Researcher: The target is a bacterial lipoyl-binding domain-containing protein: MAYITMAAMYPTMTSGKVDEFLVDIGDTIKKGMPVAEIVAEGYFTLISEYTGTIKEIYVGEGEYVEVDTPIIEIEEEEGE
The starting antibody Fv, numbered sequentially along each chain, is: VH: EVQLQESGAELMKPGASVKISCKATGYEGEVNIMEWIKQRPGHSLEWIGEIFVDSGATYYNEKVKGKVTFTADASSNTAYMQLSSLTSEDSAVYYCARREPADLYWGQGTTLTVSS VL: DIELTQSPATLSVTPGDSVSLSCRASQSISYFLHWYQQKSHESPRLLIKYASIRESGIPSRFSGSGSGTDFTLSINSVETEDFGVYFCQQNYTQPLTFGGGTKLDIK

Structure prediction before any mutation:
């Protein structure tokens, strides 16, 4: 299992708001694909660092989330 | 839901200056960015730049440096674009657009005609 | 600046035809490619964001694909309301740039 967390988009960021999810549970994704739009000091696109299937989404749109908090759970595709 | 209202069409002479306004109403997010885009007939859309309405921070396309100045009035949620030293190449429709990450929500456009 | 090259420049079709419009970037822009439709005397309307994500309210006959440098907008069974100009736009890096457009005409 892999987790996409609220990434720090700039060095001083402590939290961000999930403005919109671009994926849904059951979607397959590849590394580099956008998964959410984030509001902090600006607008940012959260991308996946993993290839796999979206298993669960832990937060709702409009929620403020601290940096490093898990947002999306991925059943990661094994490279072997 | 944001709505954008631009100022009306302008007919100007070469060498003049003009100021186009864009007023936003409706729900606002935490970040208030206004984009400006030029559309000439037969040409690609051209990004002019953007202004952060609340802070006044501006970012210009290098191609319009010295031609364009952005300002804003945060209290009225209105962005302005001033074009100077007008030539016939400035005749175009000018759009403001609210940026919400990838999405642009466009105003109705302001037609500028520069004729001698 | 990132150049977006659209092809064809004009595409003439009969309603009911299926079409594909191409947009190629001069360098990789990942998934940061968006498609707009502009009808005569109207402002542009967003159709597809991030290469393949249909904007809310856009008919399912519109779809997008691609990543990196090669992107495609597909319209399955063109309707009379679909005629107009289609632009691609990238926001991978400033300046934001647009393709030259593909005009979709009725045959």
């Amino acid at each position: 299992m892999a987790y996409i967390t609220m990434a720090a988009m700039y060095p001083t960021m402590t939290s961000g708001k999930v403005d919109e999810f671009l994926v849904d549970i059951g979607d397959t994704i590849k590394k580099g694909m956008p998964v959410a739009e984030i509001v902090a000091e600006g607008y940012f696109t959260l991308i996946s660092e993993y290839t796999g299937t979206i298993k669960e989404i832990y937060v709702g749109e409009g929620e403020y989330v601290e940096v490093d908090t898990p947002i999306i759970e991925i059943e990661e595709e094994e490279g072997e | 839901e944001v709505q954008l209202q631009e100022s009306g069409a302008e007919l100007m002479k070469p060498g003049a200056s003009v100021k186009i306004s864009c007023k936003a109403t409706g729900y606002e997010g935490e970040v208030n960015i206004m984009e400006w885009i030029k559309q000439r007939p037969g040409h690609s859309l051209e990004w002019i730049g953007e202004i952060f309405v609340d802070s006044g921070a501006t970012y210009y396309n290098e191609k319009v440096k010295g031609k364009v100045t952005f300002t804003a009035d945060a209290s009225s949620n209105t962005a302005y674009m001033q074009l100077s030293s007008l030539t016939s190449e400035d005749s175009a429709v000018y759009y403001c657009a609210r940026r919400e990450p990838a999405d642009l929500y466009w105003g109705q456009g302001t037609t500028l005609t520069v004729s001698s | 600046d990132i150049e977006l090259t659209q092809s064809p420049a004009t595409l003439s079709v009969t309603p009911g035809d299926s079409v594909s419009l191409s947009c190629r970037a001069s360098q990789s822009i990942s998934y940061f490619l968006h498609w707009y439709q502009q009808k005569s005397h109207e402002s542009p309307r967003l159709l597809i964001k991030y290469a393949s994500i249909r904007e809310s309210g856009i008919p399912s006959r519109f779809s997008g694909s691609g990543s990196g440098t090669d992107f495609t907008l597909s319209i399955n069974s063109v309707e009379t309301e679909d005629f107009g100009v289609y632009f691609c736009q990238q926001n991978y890096t400033q300046p934001l740039t647009f393709g030259g457009g593909t005009k979709l005409d009725i045959k």

Modeller: All structures and binding outcomes here are computational estimates, and none has been measured.

Researcher: What happens with aspartate in place of heavy-chain Glu30, in CDR-H1, and valine in place of light-chain Tyr31, in CDR-L1?

Modeller: Computed binding goes down sharply. Glu30 forms a salt bridge with target Lys17 and a hydrogen bond with target Tyr64, while Tyr31 lies against target Gly32, Met33 and Pro34. Aspartate has less reach and valine lacks the broad ring, so either could be responsible. The variant cannot be placed reliably, and the starting design remains the baseline.

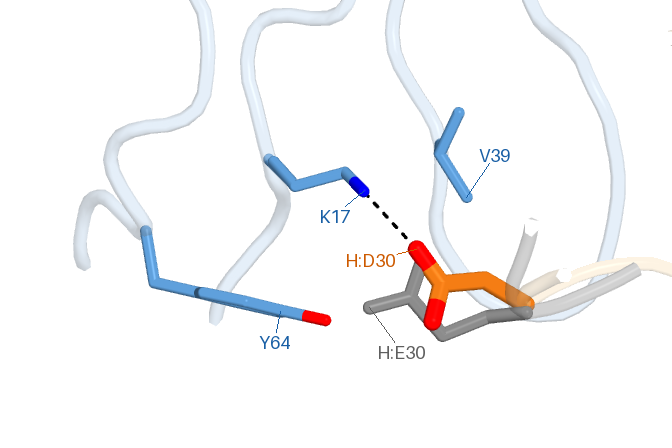
Aspartate in place of heavy-chain Glu30 near target Lys17, Val39 and Tyr64, with the old side chain gray, the new one orange and target residues blue. These views use one predicted model apiece and draw its polar contacts as dashes; only those that persist from model to model count as bonds in the text.

Researcher: And isoleucine in place of light-chain Tyr31, with alanine in place of light-chain Lys49, in the framework?

Modeller: This ranks far worse. Alanine cannot make Lys49's salt bridge with target Glu20, and isoleucine offers no flat face to the target's Gly32 to Pro34 loop. With two substitutions and an uncertain binding position, the blame cannot be divided. Neither is kept.

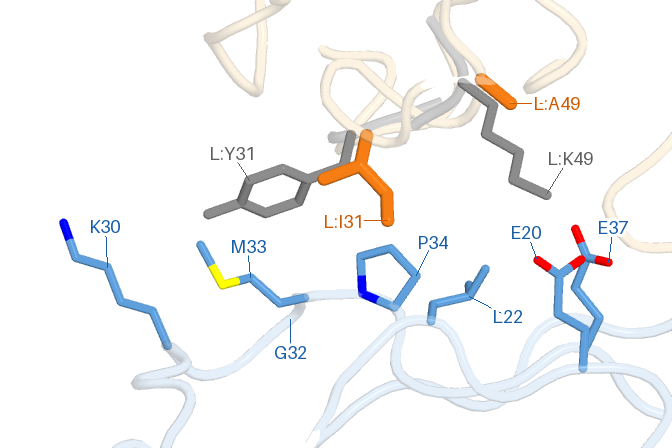
Isoleucine in place of light-chain Tyr31 and alanine in place of light-chain Lys49, overlaid on the earlier pose near target Glu20, Gly32, Met33 and Pro34.

Researcher: What about leucine in place of light-chain Glu55, in CDR-L2?

Modeller: It is predicted to improve binding and joins the baseline. Neither side chain touches the target consistently, so contacts don't explain the gain. Removing a negative charge may suit this acidic target, but that is an inference.

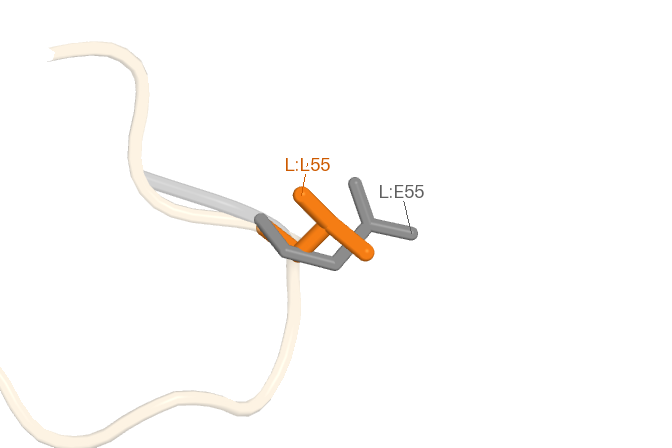
Leucine in place of light-chain Glu55, with no target residue close enough to draw.

Researcher: How does the design fare with threonine in place of heavy-chain Pro101, in CDR-H3, and tryptophan in place of light-chain Tyr31?

Modeller: Computed binding goes up, and both carry forward. Threonine meets target Glu37 and Tyr43, as proline does. Tryptophan keeps tyrosine's contacts with target Gly32, Met33 and Pro34, and its larger ring system also reaches Lys30. Elsewhere, heavy-chain Glu100 now meets target Tyr43, and light-chain Phe32 meets target Pro34. Wider coverage of the loop is a plausible cause, though this variant alone cannot separate the substitutions.

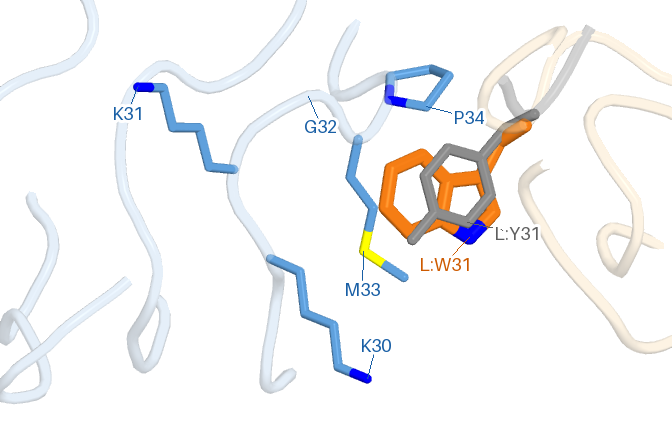
Tryptophan in place of light-chain Tyr31, beside target Lys30, Gly32, Met33 and Pro34.

Researcher: Suppose proline goes back in place of heavy-chain Thr101.

Modeller: That is predicted to be tolerated, with little change, so threonine stays for now. Both residues rest against target Glu37 and Tyr43. The contacts just gained by heavy-chain Glu100 and light-chain Phe32 disappear at no clear cost. This points to the tryptophan as the source of the previous gain.

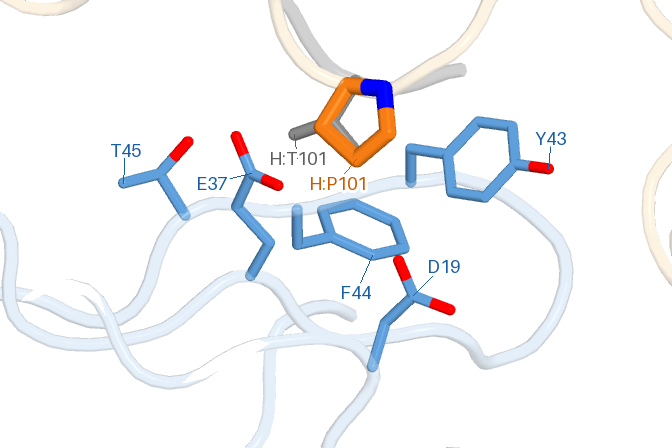
Proline in place of heavy-chain Thr101, near target Glu37, Tyr43, Phe44 and Thr45.

Researcher: What does arginine in place of light-chain Lys49 do?

Modeller: It is expected to hurt. In the current baseline, lysine pairs with both Glu20 and Glu37 of the target, whereas arginine pairs only with Glu20. Heavy-chain Thr101 picks up target Asp19, but heavy-chain Ile33 and Glu100 lose target Tyr43, and light-chain Phe32 loses target Pro34. Lysine's compact charged tip probably fits the two carboxylates better than a broad guanidinium group, and it stays.

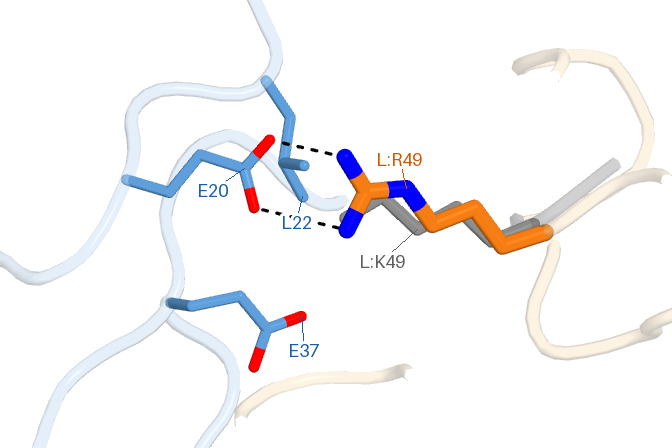
Arginine in place of light-chain Lys49, near target Glu20, Leu22 and Glu37.

Researcher: And proline in place of heavy-chain Thr101, together with leucine in place of heavy-chain Asp103, also in CDR-H3?

Modeller: The pair ranks better and becomes the baseline. Proline keeps target Glu37 and Tyr43 and adds Phe44, although heavy-chain Ile33 loses target Tyr43. Neither aspartate nor leucine at 103 makes a lasting contact. Since proline alone makes little difference, the leucine probably matters, perhaps by altering the loop's shape or removing another negative charge.

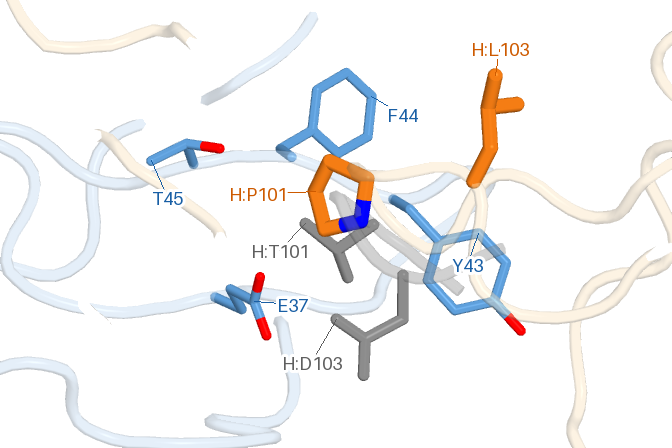
Proline in place of heavy-chain Thr101 and leucine in place of heavy-chain Asp103, with target Glu37, Tyr43, Phe44 and Thr45.

Researcher: What about glutamine in place of heavy-chain Arg99, in the same loop?

Modeller: It is predicted to impair binding, so arginine stays. Both side chains only graze target Tyr43, but light-chain Ser30 loses its hydrogen bond to the backbone of target Gly32. The effect looks indirect: arginine may support the loop, or its positive charge may complement the acidic target.

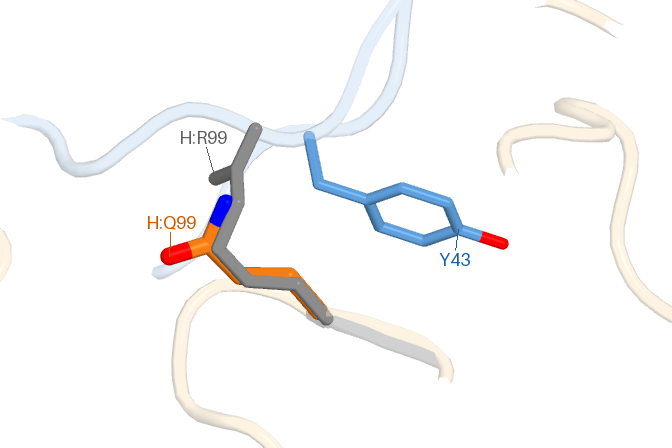
Glutamine in place of heavy-chain Arg99, near target Tyr43.

Researcher: How does glutamine in place of heavy-chain Leu104 compare?

Modeller: Computed binding is essentially level. Neither residue at this CDR-H3 position engages the target steadily, which may be why a polar side chain serves as well as a nonpolar one. Heavy-chain Ile33 regains target Tyr43 without evident benefit, and the baseline stands.

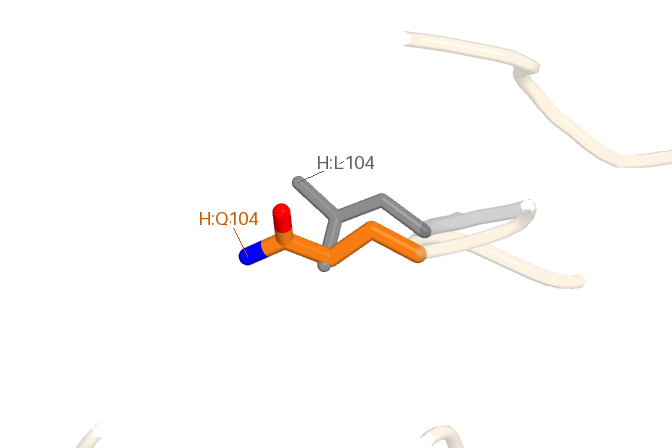
Glutamine in place of heavy-chain Leu104, with no target residue within drawing range.

Researcher: And leucine in place of heavy-chain Ala57, in CDR-H2?

Modeller: It ranks about the same and is not adopted. Like alanine, the larger side chain finds no regular partner on the target. Heavy-chain Ile33 gains target Tyr43, while light-chain Ser30 loses its bond to target Gly32 and light-chain Trp31 loses target Lys30. Those two contacts therefore seem dispensable here.

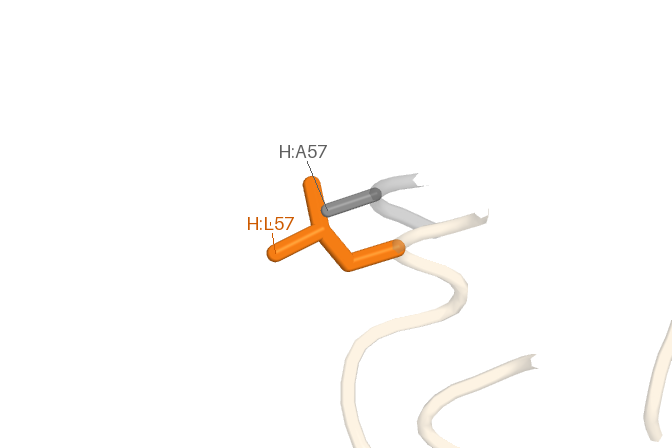
Leucine in place of heavy-chain Ala57, with no target residue near enough to show.

Researcher: What if glutamine in place of heavy-chain Arg99 is combined with tyrosine in place of light-chain Trp31?

Modeller: Computed binding goes down, and both are set aside. Glutamine still just brushes target Tyr43. Tyrosine covers target Gly32 to Pro34 but falls short of Lys30. Light-chain Ser30 also loses its bond to target Gly32, and light-chain Phe32 loses target Pro34. The glutamine ranks worse by itself, so tyrosine's share is unclear.

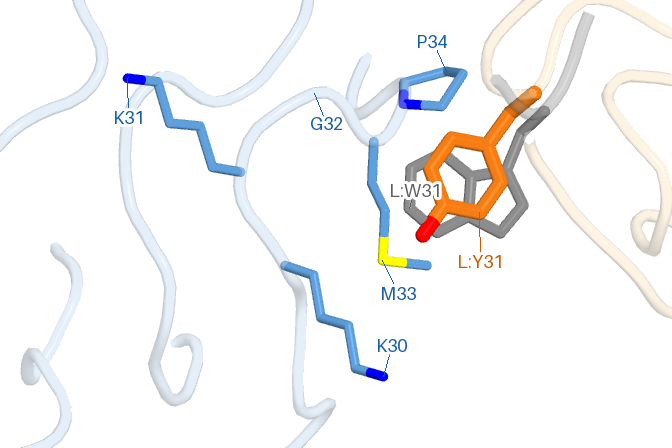
Tyrosine in place of light-chain Trp31, beside target Lys30, Gly32, Met33 and Pro34.

Researcher: What about lysine in place of heavy-chain Arg98, in CDR-H3?

Modeller: The substitution is predicted to be tolerated, without a gain, so arginine remains. Lysine keeps the charge but gives up a glancing contact with target Tyr43. Heavy-chain Tyr27 gains a hydrogen bond to that tyrosine, and heavy-chain Glu30 packs against target Lys17. However, heavy-chain Glu100 comes close to the similarly charged target Asp19, so these shifts may cancel.

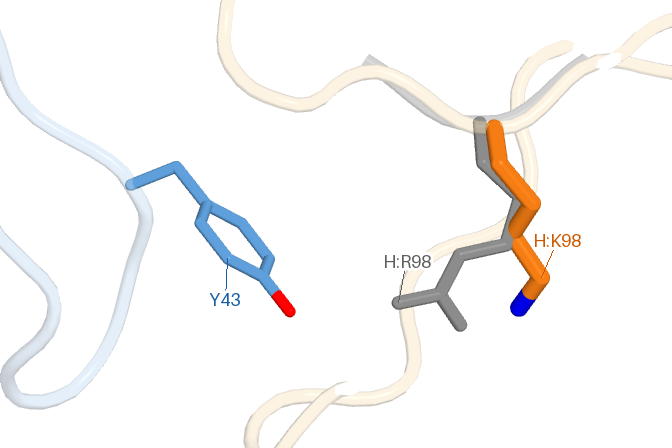
Lysine in place of heavy-chain Arg98, near target Tyr43.

Researcher: And valine in place of light-chain Phe32, in CDR-L1?

Modeller: That is predicted to be severely damaging, and phenylalanine stays. Its ring spans target Pro34, Thr45 and Ile47, a largely nonpolar patch. Valine is hydrophobic too, but probably too short to cover it. No dependable arrangement of the complex emerges, so valine's own contacts are unknown.

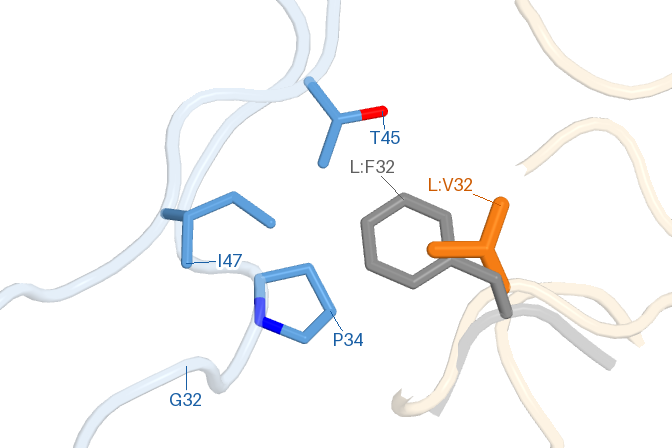
Valine in place of light-chain Phe32, with target Gly32, Pro34, Thr45 and Ile47.

Researcher: What comes of valine in place of heavy-chain Arg99, with tyrosine in place of light-chain Ser30, in CDR-L1?

Modeller: The variant ranks much worse and is dropped. Valine hardly meets target Tyr43, much like arginine. Tyrosine loses serine's hydrogen bond to the target's Gly32 backbone and finds no stable substitute. Heavy-chain Val31 loses its backbone hydrogen bond to target Tyr43, heavy-chain Pro101 loses target Phe44, and light-chain Phe32 loses target Pro34. Heavy-chain Glu100 also approaches target Asp19. The disturbance spans both chains and cannot be assigned to one substitution.

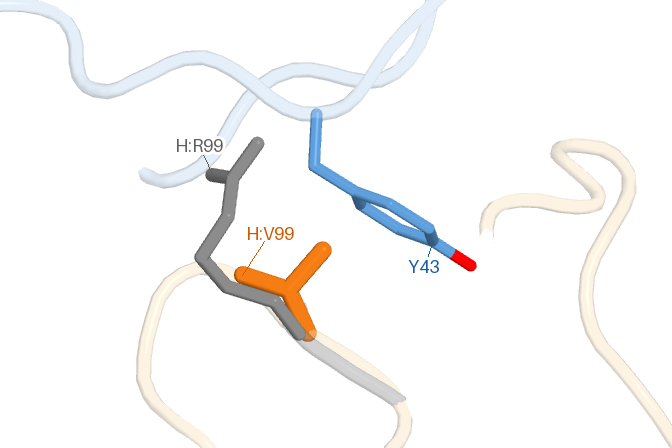
Valine in place of heavy-chain Arg99, near target Tyr43.

Researcher: How about valine in place of heavy-chain Ala102, in CDR-H3, and leucine in place of light-chain Ile53, in CDR-L2?

Modeller: Together they are predicted to be advantageous, and both enter the baseline. Valine lightly touches target Glu37, where alanine has no regular contact, and leucine keeps isoleucine's nonpolar contact with target Leu22. Heavy-chain Glu30 now packs against target Lys17 and Val39, and heavy-chain Ile33 against target Tyr43. That suggests a snugger overall fit, though neither substitution can be credited alone.

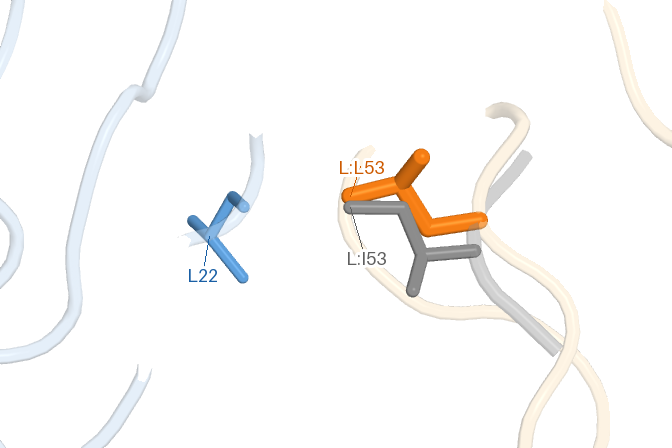
Leucine in place of light-chain Ile53, beside target Leu22.

Researcher: And serine in place of heavy-chain Pro101?

Modeller: It is expected to hurt, so proline stays. Serine retains target Glu37 but loses Tyr43 and Phe44. Heavy-chain Val31 also loses its backbone bond to target Tyr43, light-chain Phe32 loses target Pro34, and light-chain Lys49 loses its salt bridge with target Glu37. Threonine matches proline in an earlier baseline, so serine's problem is probably too little nonpolar bulk, rather than the missing ring.

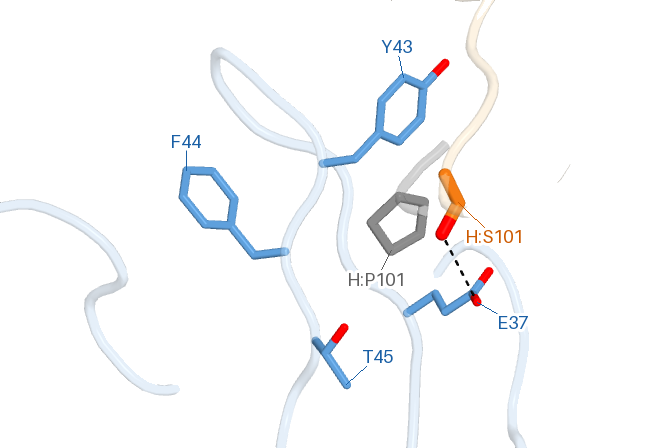
Serine in place of heavy-chain Pro101, near target Glu37, Tyr43, Phe44 and Thr45.

Researcher: Which design comes out best overall?

Modeller: The current baseline, which ranks far better than the start and has a confidently predicted interface. It carries heavy-chain Val102 and Leu103 and light-chain Trp31, Leu53 and Leu55: VH: EVQLQESGAELMKPGASVKISCKATGYEGEVNIMEWIKQRPGHSLEWIGEIFVDSGATYYNEKVKGKVTFTADASSNTAYMQLSSLTSEDSAVYYCARREPVLLYWGQGTTLTVSS VL: DIELTQSPATLSVTPGDSVSLSCRASQSISWFLHWYQQKSHESPRLLIKYASLRLSGIPSRFSGSGSGTDFTLSINSVETEDFGVYFCQQNYTQPLTFGGGTKLDIK

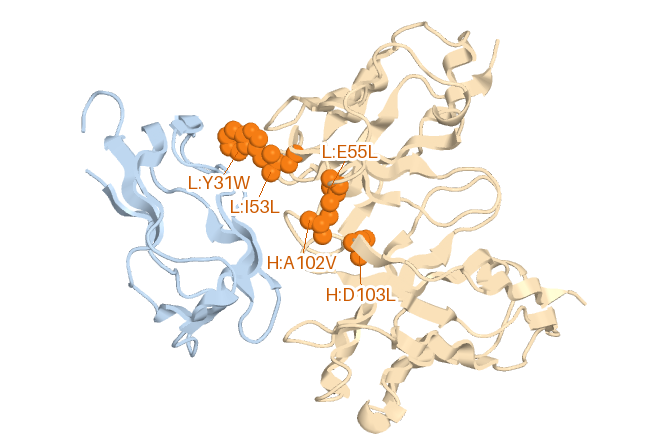
The whole final complex, with the target pale blue, the binder pale orange and side chains that differ from the start as orange spheres.

Researcher: What does this target want from a binder?

Modeller: On the light chain, the predictions favor a large aromatic at 31 over the target's Lys30 to Pro34 loop, and phenylalanine at 32 across target Pro34, Thr45 and Ile47. They favor lysine at 49, pairing with target Glu20 and Glu37, and an aliphatic residue at 53 against target Leu22. Light-chain Tyr50, never varied, packs centrally and hydrogen-bonds to target Glu37 and Thr45.

On the heavy chain, the preferred design has Glu30 reaching target Lys17 and Tyr64, while Val31, Ile33, Glu100 and Pro101 gather around target Tyr43. Position 101 appears to need the bulk of proline or threonine. Away from direct contact, the predictions favor arginine at heavy-chain 99, and leucine over an acidic residue at light-chain 55 and probably heavy-chain 103.

They argue against shrinking the light-chain aromatics at 31 and 32, replacing light-chain Lys49 even with arginine, or putting serine at heavy-chain 101. Shortening heavy-chain Glu30 and enlarging light-chain Ser30 also look risky, though each appears only alongside another substitution.